The target was an Amphi-Trp domain-containing protein from Streptomyces.

Target sequence: MTQIEVRVTGGADSEEELRSLLRWLKADDDIGRGVHGVLASSEPARPDHLGVLLDLISLGVSGGLSAAQLSLAIDQWRAGRRGARRVTLRRDGWEIEVDGADARTVREIAELLREHTDEEQGDAGGPA

Starting nanobody sequence: EVQLLESGGGEVQPGGSLRLSCAASGFTISGYYMSWYRQAPGKQREWVSTIRLYDITEYAESVKGRFTISRDNAKNTLYLQMSSLRAEDTAVYYCAAREVKRIGGVYVSRLGYYYWGQGTLVTVKP

Here is the predicted structure of the unmutated complex.
Amino acid sequence: MTQIEVRVTGGADSEEELRSLLRWLKADDDIGRGVHGVLASSEPARPDHLGVLLDLISLGVSGGLSAAQLSLAIDQWRAGRRGARRVTLRRDGWEIEVDGADARTVREIAELLREHTDEEQGDAGGPA
Amino acid sequence: EVQLLESGGGEVQPGGSLRLSCAASGFTISGYYMSWYRQAPGKQREWVSTIRLYDITEYAESVKGRFTISRDNAKNTLYLQMSSLRAEDTAVYYCAAREVKRIGGVYVSRLGYYYWGQGTLVTVKP
């Protein structure tokens, strides 16, 4: 099970957009059985415990489901929304921003990500 | 060689304004995700704002409505307009650049692989 952080910008209500996207992914005939998601917050809990808006999906992905398949399903959801939406996927030190894609483009990205998974991740610091 | 040089820091009263600049050389900022980070004494560096391709902007919740990120591609310079400054905004502000590869309508980048400036100090008097 691989965990992917999914964020959406460009909508008026971030939580509503995330719930809509999660329903879309779960309902997809090709990927729905391989995804498990919950809405989460990127900010830690605050001492006053005021409600914090949920701003990401923590998405568990099982079986051979790839970032490429997710990107295609996300692009279909995005294309059906009125107004611009930007969807970002983060995993293992990589960030992918989806702004329109076809299957060939997404396959090329999957190959790029595979080529870099053999590198040790550096702890890149701040200013020198 | 890549360089990022911040300027515009200084002392300011609460409620005041400053504009920070970051002059870039060795690369063209229009092809990068450009960001401001800040680090207060004794604290971890925190993200402030990012301007993505097509000038799509994002802000940390603590600065929304008070700070504006922008850039001038002809001068290869990133800006941060700060207003309504508060004591908690006191920090060293850093310019950062993250390379992005464009593949059709998808943009791919590596987190944690940034070019960094040397920083400029902003002090908001209590």
């Amino acid at each position: 099970m691989t965990q992917i952080e999914v964020r959406v910008t460009g909508g008026a209500d971030s939580e509503e957009e995330l719930r809509s996207l999660l329903r879309w992914l779960k309902a997809d005939d090709d990927i729905g059985r391989g995804v498990h998601g919950v809405l989460a917050s990127s900010e830690p809990a605050r001492p006053d415990h005021l409600g914090v808006l949920l701003d990401l999906i923590s998405l568990g992905v099982s079986g051979g489901l790839s970032a490429a398949q997710l990107s295609l399903a996300i692009d279909q959801w995005r294309a059906g929304r009125r107004g611009a939406r930007r969807v970002t996927l983060r995993r293992d030190g990589w960030e992918i921003e989806v702004d329109g894609a076809d299957a060939r483009t997404v396959r090329e990205i999957a190959e790029l990500l595979r080529e870099h998974t053999d590198e040790e991740q550096g702890d890149a610091g701040g200013p020198a | 060689e890549v360089q990022l040089l911040e300027s515009g820091g200084g002392e300011v009263q609460p409620g005041g304004s400053l504009r920070l600049s970051c002059a870039a050389s060795g690369f063209t900022i229009s092809g990068y995700y450009m960001s401001w980070y800040r680090q207060a004494p004794g604290k971890q560096r925190e993200w402030v704002s990012t301007i993505r391709l097509y000038d799509i902007t994002e802000y940390a919740e603590s600065v929304k409505g008070r700070f504006t990120i922008s850039r001038d591609n002809a001068k290869n310079t990133l800006y941060l307009q700060m207003s309504s400054l508060r004591a908690e905004d006191t920090a060293v502000y850093y310019c950062a650049a993250r390379e992005v590869k464009r593949i059709g309508g998808v943009y791919v980048s590596r987190l944690g692989y940034y070019y960094w400036g040397q920083g400029t100090l902003v002090t908001v008097k209590p």

All structures and binding outcomes here were predicted from models of the interface, and none was measured.

The first step was Y54F, in the binder's CDR2, where the tyrosine only grazed target R86 and D99. Predicted binding seemed level with the starting design, which was retained. F54 had no steady contact, suggesting that the hydroxyl had contributed little.

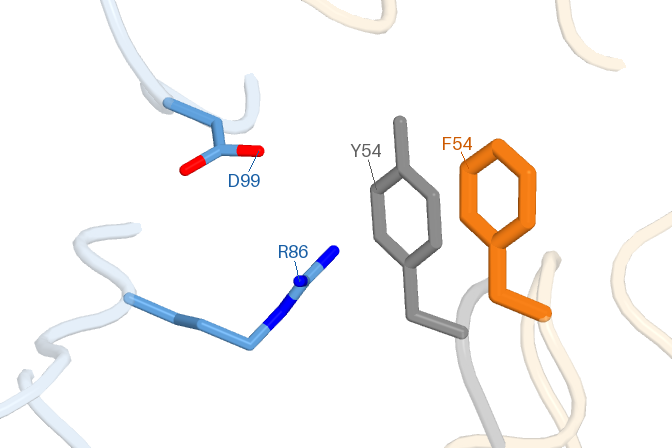
Y54F near target R86 and D99, with the old side chain in gray, the new one in orange and target residues in blue. Throughout, dashed lines are the polar contacts of just the one model drawn; only those that persist from model to model count as bonds in the text.

Next, G105E changed a CDR3 glycine whose backbone hydrogen-bonded to those of target loop residues D99 and G100. The prediction was for greatly weakened binding. No reliable pose emerged, but a long acidic side chain may have been both crowded and repelled beside target D99 and D102.

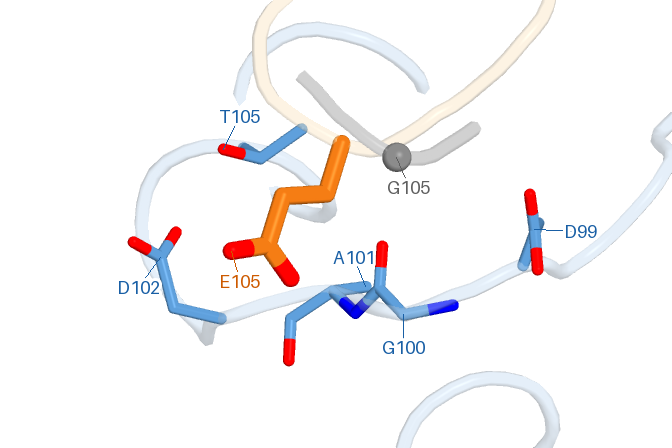
G105E laid onto the earlier pose, beside target D99 to D102 and T105.

G104K/S109I replaced two CDR3 residues: G104, which brushed target T105, and S109, which paired its backbone with target strand residue E95. The computed outcome was a large loss of binding. The model could not place the variant with confidence, and neither edit could be blamed separately.

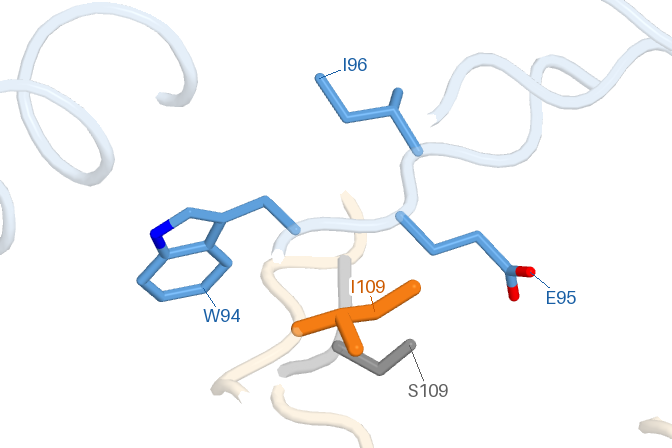
S109I laid onto the earlier pose, beside target W94, E95 and I96.

S109T made a smaller change to the same serine opposite target E95. This variant was dropped, as it was predicted to bind far worse. Its pose was also uncertain. Threonine usually suits strands, so its extra methyl group may simply have lacked room here.

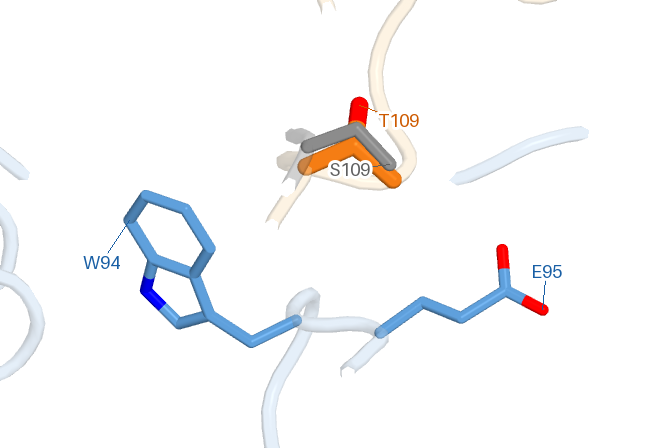
S109T beside target W94 and E95.

L111H altered a CDR3 leucine that rested against target R90, G93, W94 and E95 and shared a backbone hydrogen bond with G93. Following this edit, modeled binding was sharply reduced. No dependable pose remained; a flat, polar ring was probably a poor substitute for the leucine's nonpolar packing.

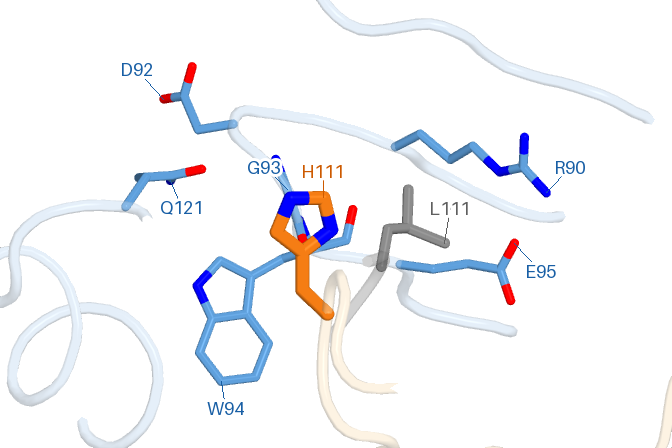
L111H laid onto the earlier pose, near target R90 and D92 to E95.

L111R put arginine in place of that leucine, against the same target patch around R90 and G93. One would expect this variant to bind far more weakly than the starting design. Its placement was unresolved, though lost packing and a positive charge near target R90 were plausible causes.

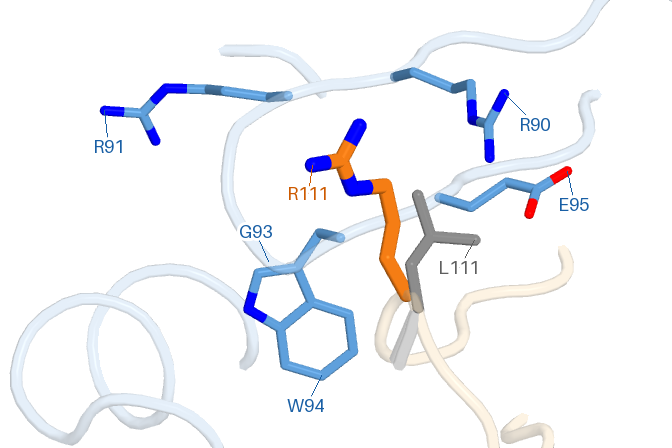
L111R near target R90, R91, G93, W94 and E95.

I56P/G105S changed a CDR2 isoleucine lying against target R86 and the glycine bonded to target D99 and G100. Predicted binding seemed stronger, and this became the best design so far. The pose shifted, leaving P56 only lightly touching target R86. S105 kept the backbone bonds, added others to target D102 and T105, and hydrogen-bonded to D102 through its side chain. A small hydroxyl plausibly suited this acidic loop better than glutamate had, although the step did not separate the two edits.

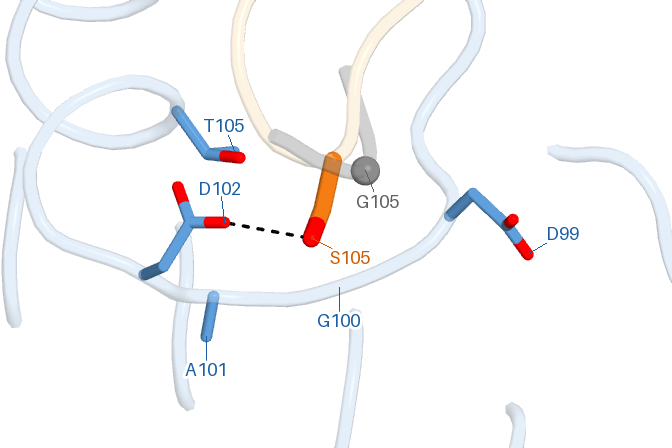
G105S beside target D99 to D102 and T105.

On that design, S105G/V106A removed the serine bonded to target D102 and shortened a CDR3 valine that touched target I96, E97, T105 and E108. The predicted binding was about unchanged, so the pair was not kept. In another shifted pose, G105 lost the bonds to target D102 and A106 made only glancing contacts. Binder I103 and V108 gained packing against target L112, which may have compensated.

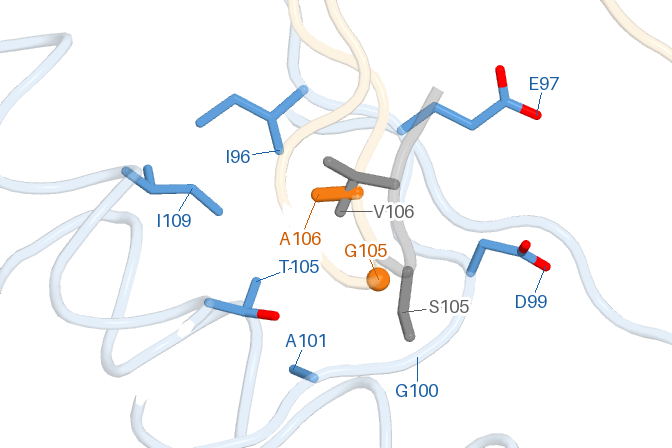
S105G/V106A near target I96, E97, D99, G100, T105 and I109.

V106A was then tried alone, trimming the valine between the target's I96 strand and T105 helix. The computed outcome was a gain in binding, and the edit was carried forward. A106 settled against target T105 and hydrogen-bonded to it through the backbone, perhaps because a smaller side chain allowed a closer approach. This variant differed from the preceding one only at binder position 105, which supported serine over glycine there.

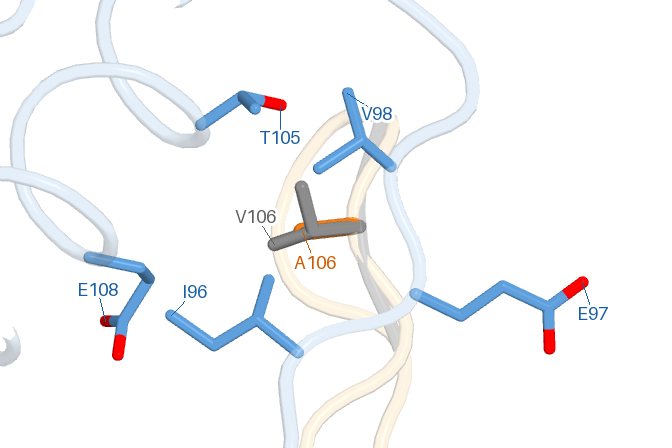
V106A near target I96, E97, V98, T105 and E108.

Y107D/R110K changed a CDR3 tyrosine that lay against target E97 and paired with its backbone, along with an arginine resting on target W94. The variant was set aside, with a prediction of worse binding. K110 still touched target W94, while D107 kept the backbone bond and formed a salt bridge with target R86. However, it also brought negative charge close to target E97, and binder A106 lost its bond to target T105. Those costs may have outweighed the bridge, though R110K could have contributed.

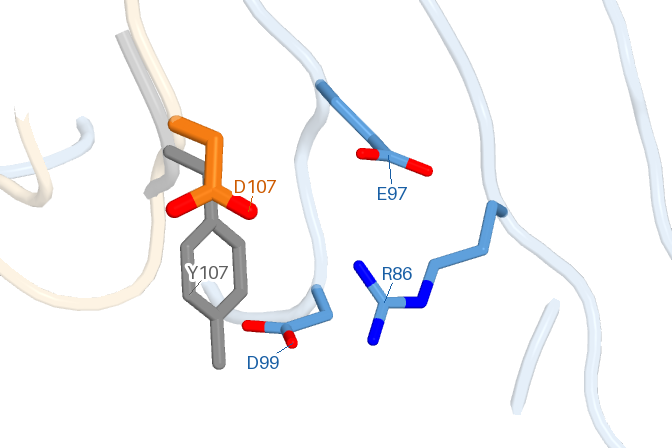
Y107D near target R86, E97 and D99.

Y114D replaced a CDR3 tyrosine that had no lasting contact with the target. Following this edit, predicted binding was enhanced, and it joined I56P/G105S/V106A in the best design so far. D114 made no steady contact either, so the contacts did not explain the gain.

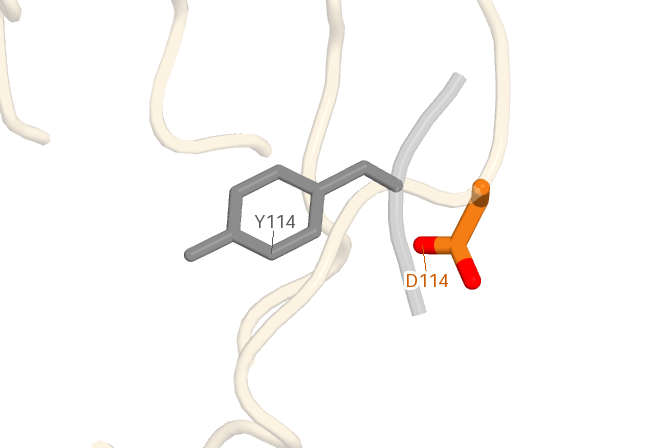
Y114D, with no target residue close enough to be drawn.

Y107A removed the ring that lay against target E97. One would expect this variant to bind about as tightly as the best design so far, which stayed in place. A107 preserved the backbone bond to target E97, while binder V108 gained packing against target I96. The backbone pairing apparently mattered more than the ring.

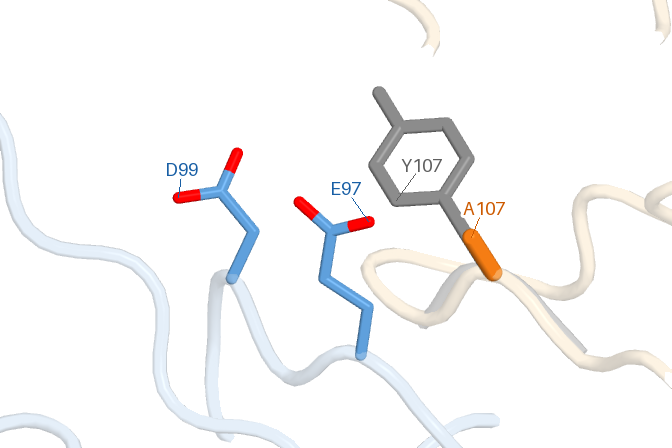
Y107A near target E97 and D99.

S109I returned on its own, at the serine paired with target E95. Modeled binding seemed far weaker than for the best design so far, and no trustworthy pose was found. Isoleucine and threonine both branch right next to the backbone, so their shared result suggested that this position could not accommodate that shape.

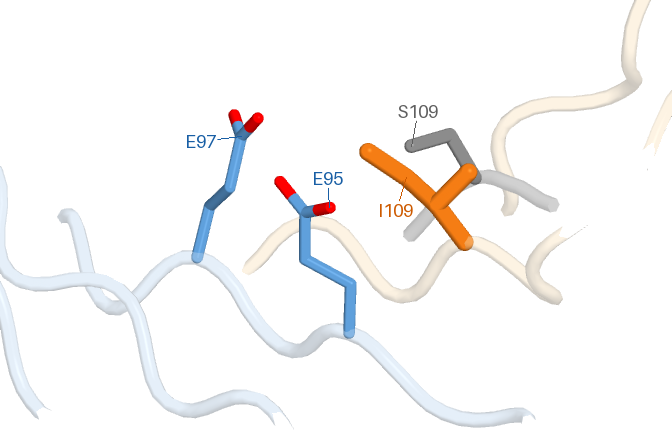
S109I near target E95 and E97.

L111R was also revisited, with the leucine now touching target R90, G93 and E95. The prediction was again for greatly weakened binding. The pose moved, and R111 merely skimmed target G93, without the leucine's packing or backbone bond. Together with the histidine result, this pointed to a need for a nonpolar side chain.

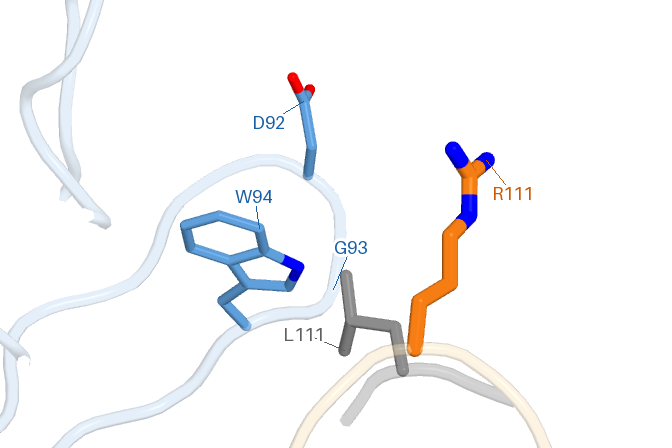
L111R near target D92, G93 and W94, with the old binder laid onto the new pose.

Y107F took only the hydroxyl from the tyrosine beside target E97. The computed outcome was no real change in binding, and tyrosine was retained. F107 kept both the packing and the backbone bond, so the hydroxyl appeared dispensable.

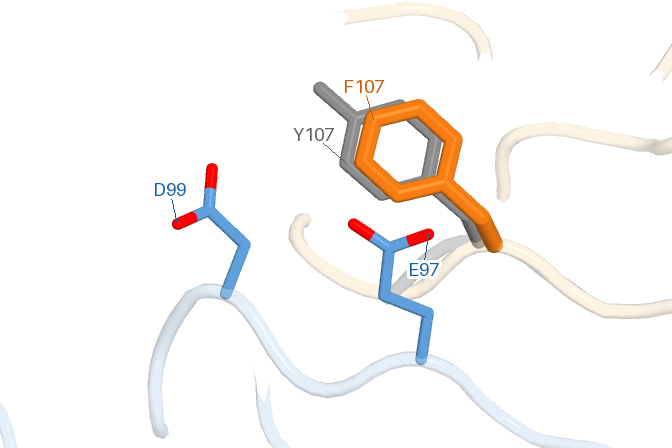
Y107F near target E97 and D99.

Y54F/Y107E changed the tyrosine that grazed target R86 and the one paired with target E97. This variant was dropped, being predicted to bind far worse. F54 had no steady contact, and binder P56 and E58 lost their packing against target G10 and T9, respectively. E107 kept the backbone bond but placed its charge near target E97. Repulsion seemed the likelier cause, since Y54F had been neutral in the starting design, although Y107E was never tried alone.

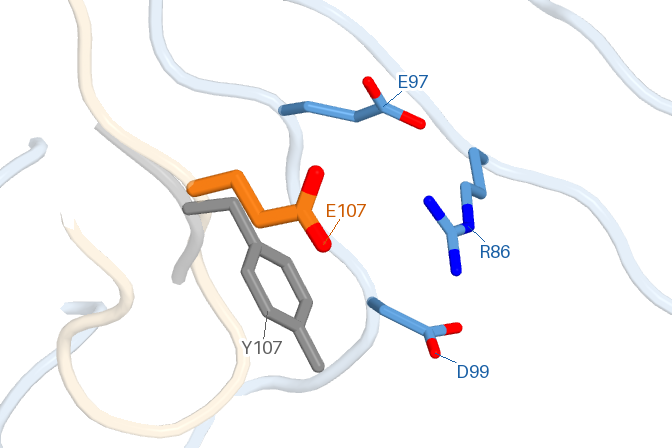
Y107E near target R86, E97 and D99.

The best design overall carried I56P/G105S/V106A/Y114D. It had a confidently modeled interface and was predicted to bind far better than the starting nanobody.

Final sequence: EVQLLESGGGEVQPGGSLRLSCAASGFTISGYYMSWYRQAPGKQREWVSTIRLYDPTEYAESVKGRFTISRDNAKNTLYLQMSSLRAEDTAVYYCAAREVKRIGSAYVSRLGYDYWGQGTLVTVKP

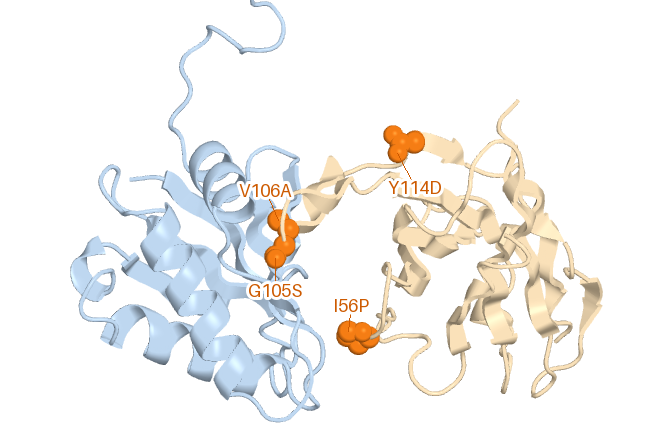
The final complex, with the target in pale blue, the binder in pale orange and the side chains changed from the start as orange spheres.

For this target, the predictions favored a CDR3 running alongside the strand, with the backbones of binder positions 105, 107, 109 and 111 bonded to target D99, E97, E95 and G93, respectively. Around that pairing, binder R52 formed salt bridges with target E95 and E97, binder R98 bridged to E95, and binder Y33 hydrogen-bonded to E97, though none of these was edited.

The preferred binder side chains were a small hydrogen-bonding serine at 105, a compact alanine at 106, an unbranched serine at 109 and a nonpolar leucine at 111. Position 107 accepted tyrosine, phenylalanine or alanine. D114 was favored without an evident contact, while the contribution of P56 was never isolated. The predictions argued against glutamate at 105, threonine or isoleucine at 109, histidine or arginine at 111 and, on the evidence of paired edits, acidic residues at 107.